# Design review: a minibinder against a Bacillaceae sigma-70 factor

The site on this target, a sigma-70 family RNA polymerase sigma factor from Bacillaceae, mixes methionines and aromatic rings with arginines, serines and a glutamate across helices and loops. A binder has to cover the nonpolar surface without leaving the neighboring charges and hydroxyls buried and unpaired. The starting design is a helical minibinder of 69 residues.

Target sequence, possibly a single domain of the protein: MTRISTKDFRNLPIEKWNVTTFREYLKHEHEERYKIPYVTRSYAMEGRMLKMSLAEYNQEVLKRFIDACFADYKPTREYPGLNFAFMYSYMRSRLLPRVLEEIRRKEARLSQNTEYIEVSTEEIIDYL

Starting binder sequence: QSFFDQLKRLFDGDRSKLYELVKRMVDDGVSLEDFLAMMSQLAEQSQGDDAQPFIHDALDYFMELKNQQ

Backbone model:
């Protein structure tokens, strides 16, 4: 039985992604979108940032945040690409709350189905 | 007046002053976590993308200096 490599973001379930998986994802997405290699001054420091993000949130939040950062970034002549250090430091304050709100709304819709049933019963009784 | 606007006024748009500040932070033992918190605060007070090159430069230099320690 062959285990899926932690580098294999294409086949590894999101719940099993670790820092290594996210590094490979960042490199791949960056090269696909900007056609230039991913560059960082320190993979070790970015690894710490990724680990802090996973400790505070989870893999789904982090992936959605990274995707939002790539979609939002406007390349310049000086900086035709970006890296996780820039995402985490500069882009996080604006984009991460949006990601968290999207997830919260998804969860609220699921709870709303249960809450609607409870509220509907209560509303009928109290509407007198 | 945002914290970023105050910082930009101090630098007079000169990236050499930014590099001097970052070097002093590293020499004073500012941690990666504290540096990232400062960068996040700058980003929150930014109203556009004109801060982007300063943040890129500051991050690159901080990480470069920390790698040399």

Every structure and every effect on binding described here comes from computation rather than measurement. Each variant is built on, and compared with, the best design so far, called the parent.

## 1. E64Q

E64Q is predicted to be neutral, so the starting design remains the parent. Glu64, on binder helix 4, forms a salt bridge with target Arg41, and glutamine replaces it with a hydrogen bond. The charge therefore seems dispensable when a polar partner remains. Binder Leu32 also loses contact with target Arg48, and binder Asn67 loses its hydrogen bond to the Arg41 backbone, at no apparent cost.

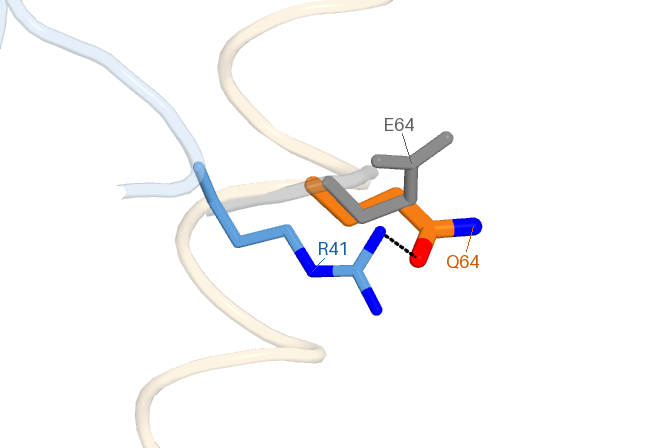
E64Q beside target Arg41, with the old side chain in gray, the new one in orange and the target in blue. In every panel, a dashed line is a polar contact in that particular model; the text counts only contacts that most of the models share.

## 2. M63L

M63L ranks about level with the parent and is not kept. On binder helix 4, Met63 lies against target Ser42, Met45 and Ala85. Leucine keeps Met45 but trades the others for target Arg41, while binder Leu32 slips off target Met49. A nonpolar side chain of similar size appears to be an adequate substitute.

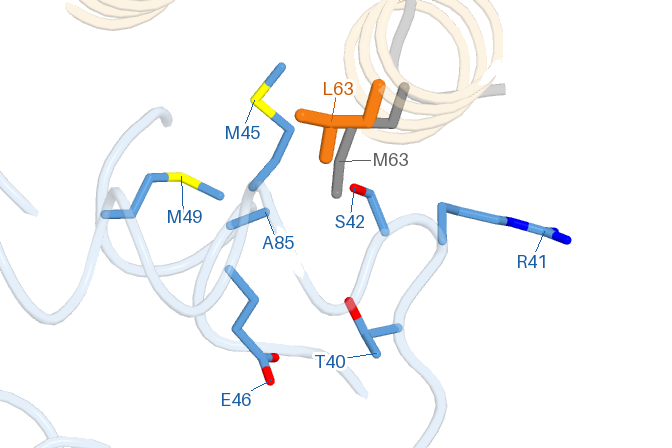
M63L among target Arg41, Ser42, Met45, Met49 and Ala85.

## 3. A43Y

With A43Y, predicted affinity decreases sharply. Ala43, on binder helix 3, rests against target Tyr90, and the tyrosine variant cannot be placed reliably on the target. A space that suits a methyl group probably has no room for a phenol ring. Alanine stays.

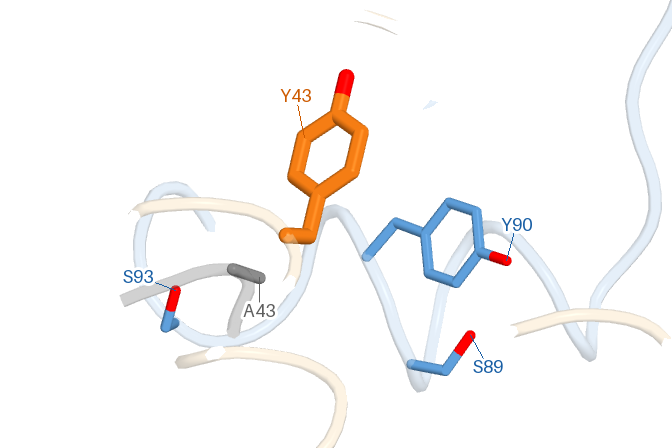
A43Y with target Ser89, Tyr90 and Ser93.

## 4. L32R

L32R comes out far behind in the prediction and is dropped. Leu32, on binder helix 3, contacts target Met45, Arg48 and Met49, whereas the variant yields no dependable model of the complex. Arginine likely fits poorly here because it brings a charge onto the methionines and sets it beside the like charge of Arg48.

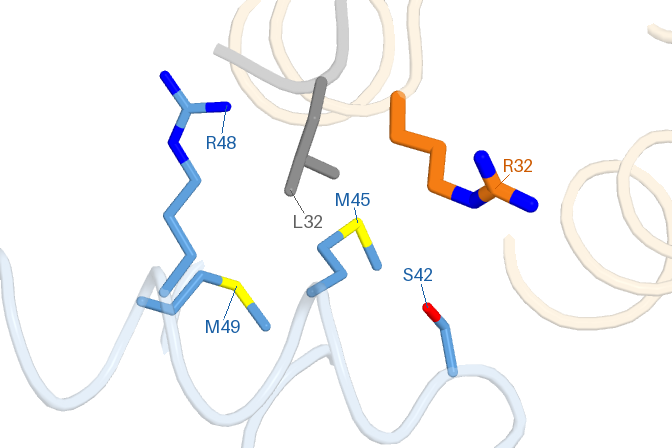
L32R near target Met45, Arg48 and Met49.

## 5. E44V/S46V/Q52F

E44V/S46V/Q52F ranks far worse, and the parent stands. Binder Glu44 and Ser46 only graze target Ser93 and Tyr90, respectively, while Gln52 on binder helix 4 sits against target Tyr73 and Phe86. The variant's binding mode is uncertain. A rigid ring at the most engaged of these positions is a plausible cause, but the edits cannot be separated.

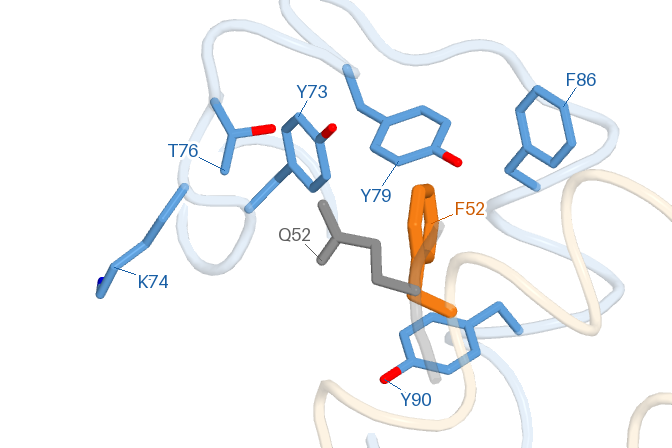
Q52F with target Tyr73, Lys74, Phe86 and Tyr90.

## 6. N67D

Predicted binding is weaker with N67D, which is not carried forward. Near the end of binder helix 4, Asn67 hydrogen bonds to target Ser42 and the backbone of target Arg41. Aspartate keeps only the Ser42 bond, and binder Phe62 picks up target Met45. Losing the amide donor may matter, though the backbone bond also disappears in the neutral E64Q, so the contacts explain this only partly.

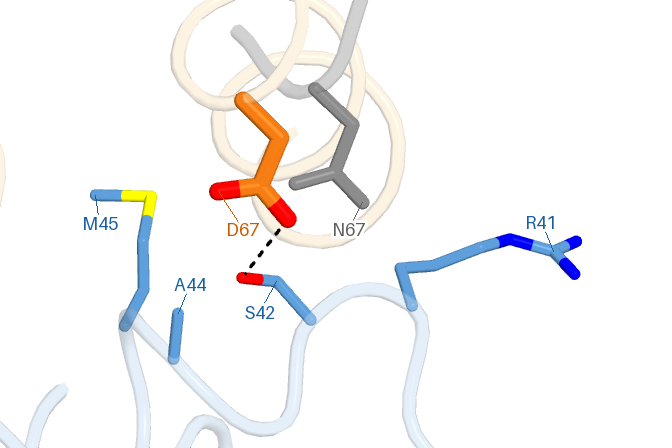
N67D next to target Arg41, Ser42 and Met45.

## 7. Q52R

Q52R is predicted to be strongly deleterious and is discarded. Binder Gln52 fits against target Tyr73 and Phe86, and with arginine no trustworthy arrangement emerges. The longer, charged side chain may be hard to accommodate between these rings, particularly with target Lys74 nearby. An edit at this position alone is enough to upset the modelled interface.

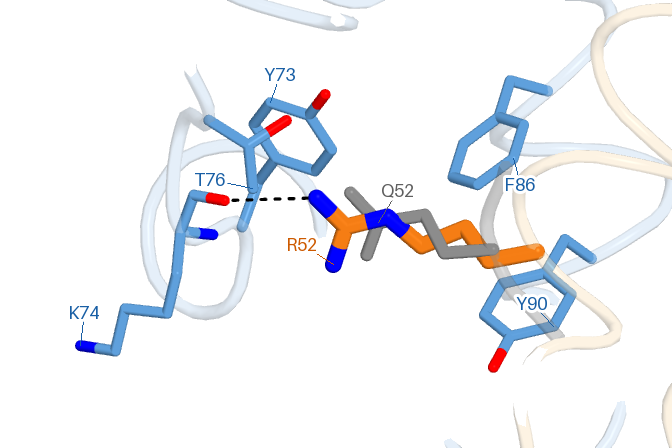
Q52R beside target Tyr73, Lys74 and Phe86.

## 8. H56M

H56M falls far behind the parent in the prediction, so histidine is retained. His56, on binder helix 4, hydrogen bonds to target Tyr73 and nestles among target Tyr79, Leu82 and Phe86. The methionine variant has no well-defined placement. This pocket seems to need a flat ring, a polar group or both, and a flexible thioether is a poor mimic of either.

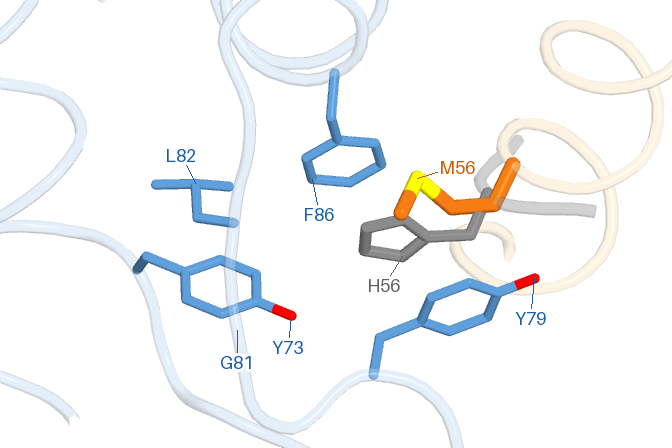
H56M surrounded by target Tyr73, Tyr79, Leu82 and Phe86.

## 9. M63V

M63V ranks worse and is set aside. Binder Met63 reaches target Ser42, Met45 and Ala85, but the valine complex is too uncertain for contacts to be assigned. Since leucine is tolerated, nonpolar character alone appears insufficient. Valine is shorter, and its branching next to the backbone is less favorable in a helix.

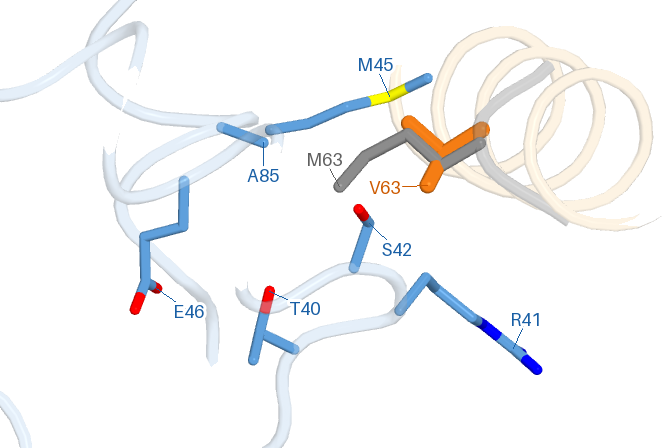
M63V with target Ser42, Met45 and Ala85.

## 10. I55F

I55F comes out far ahead in the prediction and becomes the parent. Ile55, on binder helix 4, touches target Phe86 and Tyr90. Phenylalanine packs against Tyr90 alone, and binder Leu59 gains target Ala85. These modest shifts do not account for so large a gain. The ring may meet Tyr90 more broadly than isoleucine can, and removing a beta-branched residue may also help the helix.

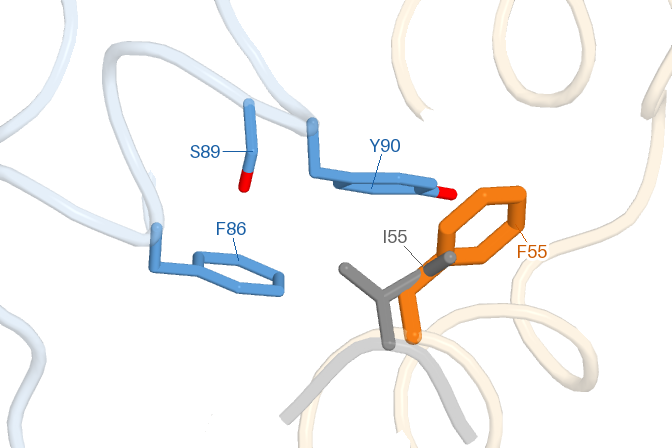
I55F facing target Phe86, Ser89 and Tyr90.

## 11. L36H/L59V/N67R

For L36H/L59V/N67R, predicted binding is much weaker, and none of the edits is kept. In the parent, binder Leu36 covers target Met49, Tyr88 and Ser89, and binder Leu59 covers target Ala85, Phe86 and Ser89. Binder Asn67 hydrogen bonds to target Ser42 and the Arg41 backbone. The variant finds no convincing fit. A polar ring on nonpolar surface, a shortened side chain and a positive charge near Arg41 could each contribute.

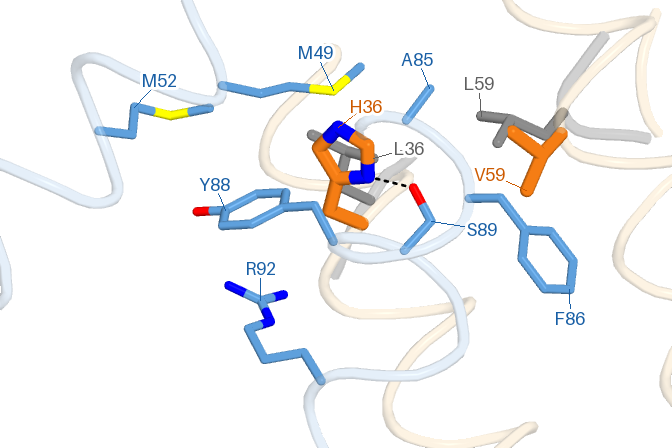
L36H/L59V with target Met49, Ala85, Phe86, Tyr88 and Ser89.

## 12. S40L

Predicted affinity decreases steeply with S40L, leaving the parent unchanged. Ser40, on binder helix 3, makes only glancing contact with target Ser89, Arg92 and Ser93, yet the leucine variant cannot be positioned with confidence. A branched hydrocarbon may crowd these polar groups and displace their water without offering a hydrogen bond in return.

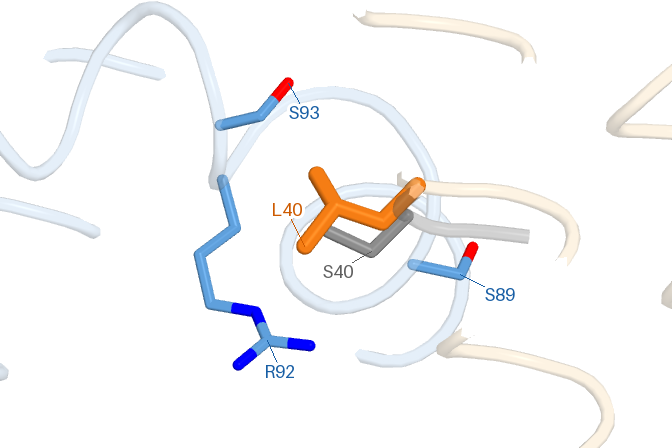
S40L laid onto the parent's pose, with target Ser89, Arg92 and Ser93.

## 13. M39L

M39L is predicted to be beneficial and joins I55F in the parent. At this position on binder helix 3, methionine and leucine both lie against target Ser89. Binder Ala51 gains contact with target Tyr90, while binder Arg15 loses its salt bridge to target Glu78 and binder Asn67 its hydrogen bond to target Ser42. The contacts give no clear reason for the gain, although the less flexible leucine may steady the binding face.

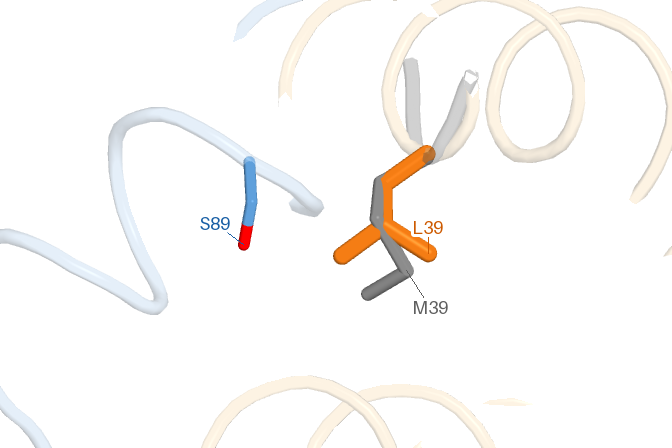
M39L beside target Ser89.

## 14. N67F

N67F comes out behind in the prediction and is not adopted. Binder Asn67 hydrogen bonds to the backbone of target Arg41, whereas phenylalanine leans on target Met45. Binder Leu32 and Met63 lose target Met49 and Ala85, respectively, although new contacts form with target Phe86, Ser89 and Tyr90. Together with N67D, this suggests that a neutral amide suits this edge better than a carboxylate or a nonpolar ring.

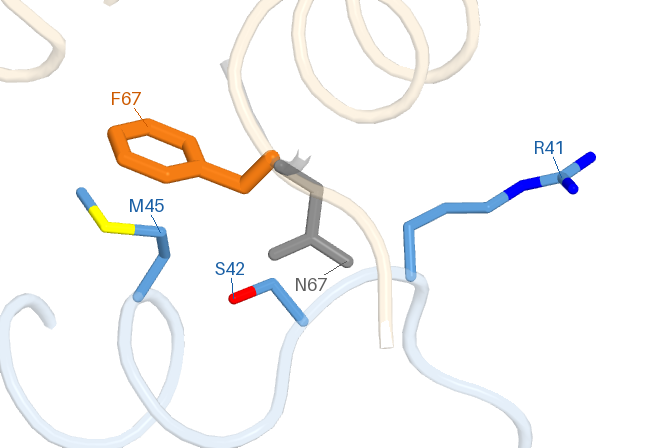
N67F near target Arg41, Ser42 and Met45.

## 15. S46N/P53R/M63F

S46N/P53R/M63F ranks better, and all three edits pass into the parent. Binder Phe63 meets the same target residues as the parent's methionine: Arg41, Ser42, Met45, Met49 and Ala85. Binder Asn46 brushes target Tyr90, where serine has no steady contact, and binder Arg53 skims target Glu78 and Tyr79, where proline skims only Tyr79. Binder Gln47 and Gly48 gain hydrogen bonds with Tyr90, and binder Phe55 gains target Phe86. Binder Asp57 no longer sits close to the like charge of Glu78.

The ring may fill its hollow more fully, and replacing proline may regularize helix 4 while adding positive charge near Glu78. No single edit can be credited.

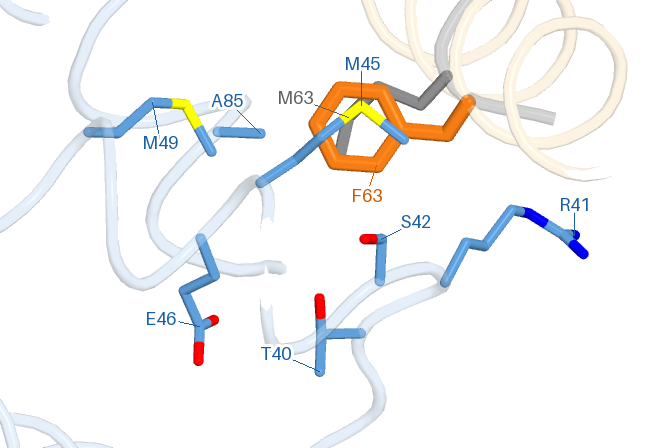
M63F among target Arg41, Ser42, Met45, Met49 and Ala85.

## 16. S40Q

S40Q leaves predicted affinity essentially unchanged, so serine stays. In this parent, binder Ser40 hydrogen bonds to target Arg92 and the backbone of target Ser89, and glutamine keeps the Arg92 bond. The contrast with S40L suggests that polarity or shape matters more here than length, though the two edits are made on different parents.

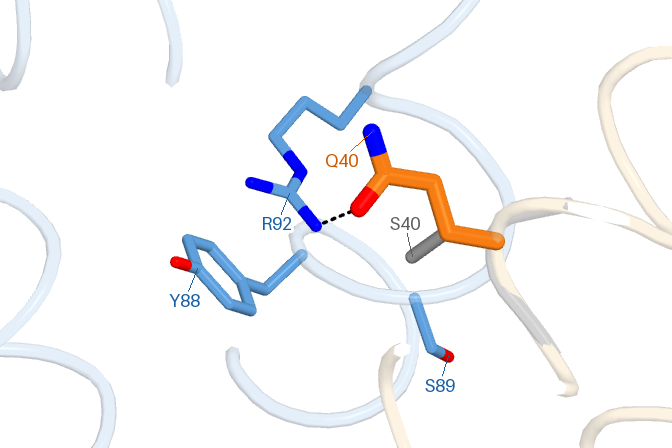
S40Q with target Tyr88, Ser89 and Arg92.

## 17. R9E

R9E is predicted to be neutral and is not retained. Position 9 lies on binder helix 1, where neither arginine nor glutamate makes lasting contact with the target. Distance from the interface probably explains why even a charge reversal has little effect.

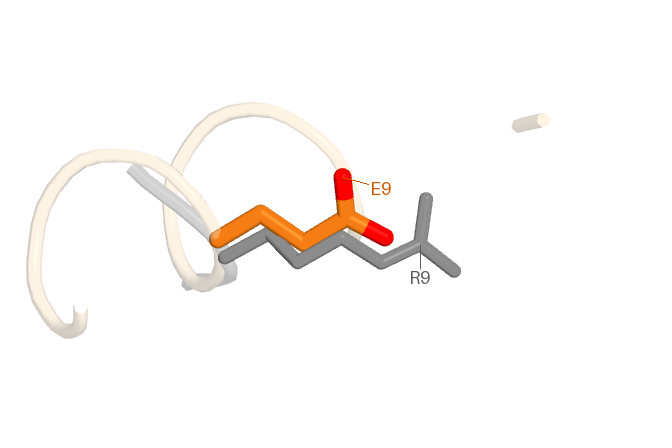
R9E on the binder, with no target residue close enough to be drawn.

## 18. S40N/Q52A/F55R

S40N/Q52A/F55R is predicted to be highly deleterious, and the parent is kept. Binder Gln52 contacts target Tyr73, Phe86 and Tyr90 and hydrogen bonds to the backbone of target Lys74. Binder Phe55 shares Phe86 and Tyr90, while binder Ser40 bonds to target Ser89 and Arg92. No reliable complex is obtained for the variant. Alanine likely leaves a gap and arginine puts charge on the aromatic patch, but their effects cannot be separated from each other or from S40N.

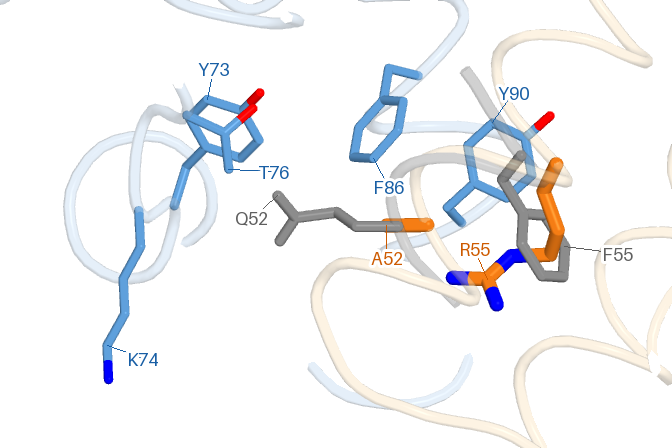
Q52A/F55R with target Tyr73, Lys74, Phe86 and Tyr90.

## 19. L32F/F55S/L59V

L32F/F55S/L59V ranks worse and is not taken up. Binder Phe32 keeps leucine's contacts with target Met45 and Arg48 and adds Met49. Binder Ser55 still touches target Phe86 and Tyr90, but binder Val59 holds only target Ala85, losing Phe86 and Ser89. Packing on target Tyr88 and hydrogen bonds to target Arg92 and the Tyr90 backbone also disappear. The smaller side chains at 55 and 59 plausibly loosen the interface, and the effect of L32F alone remains unknown.

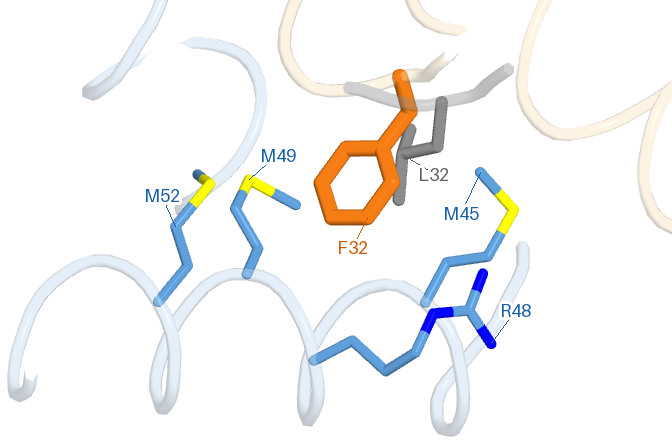
L32F beside target Met45, Arg48, Met49 and Met52.

## The final design and what the target wants

The best design overall is variant 15, which carries M39L/S46N/P53R/I55F/M63F. It ranks far better than the starting design, and its interface is predicted with confidence.

Final binder sequence: QSFFDQLKRLFDGDRSKLYELVKRMVDDGVSLEDFLAMLSQLAEQNQGDDAQRFFHDALDYFFELKNQQ

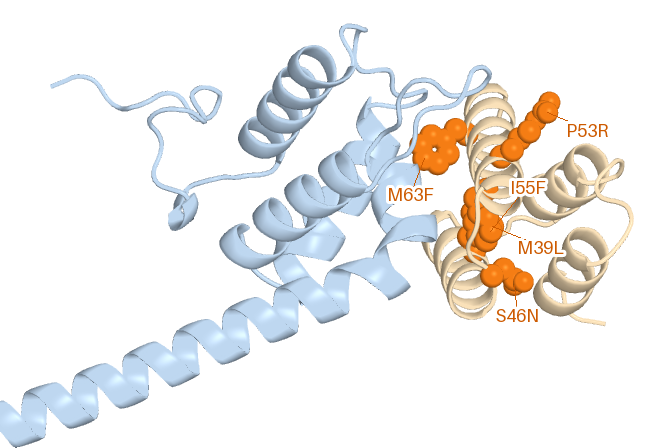
The whole final complex, with the target in pale blue, the binder in pale orange and the side chains that differ from the start as orange spheres.

The predictions favor a nonpolar face on binder helices 3 and 4. The clearest preference is for phenylalanine at 55, against target Phe86 and Tyr90, followed by leucine at 39, against target Ser89. Binder Leu32, Leu36 and Leu59 extend this face over target Met45, Met49, Ala85 and Tyr88, though 36 and 59 are edited only in combinations. Binder position 63 suits a nonpolar side chain with reach, such as methionine, leucine or phenylalanine, and 43 appears to need a small one.

Around that face, the predictions favor particular polar residues on the binder: His56 and Gln52 by target Tyr73 and Phe86, serine or glutamine at 40 toward target Arg92, and Asn67 by the backbone of target Arg41. Binder positions 9 and 64 tolerate the charge changes tried.

The predictions disfavor a bulky ring at 43, arginine at 32 or 52, leucine at 40, methionine at 56, valine at 63, and aspartate or phenylalanine at 67. Added nonpolar bulk is expected to help where it can meet the target's aromatic surface with room to spare, and to hurt where it crowds a close contact or displaces a polar partner.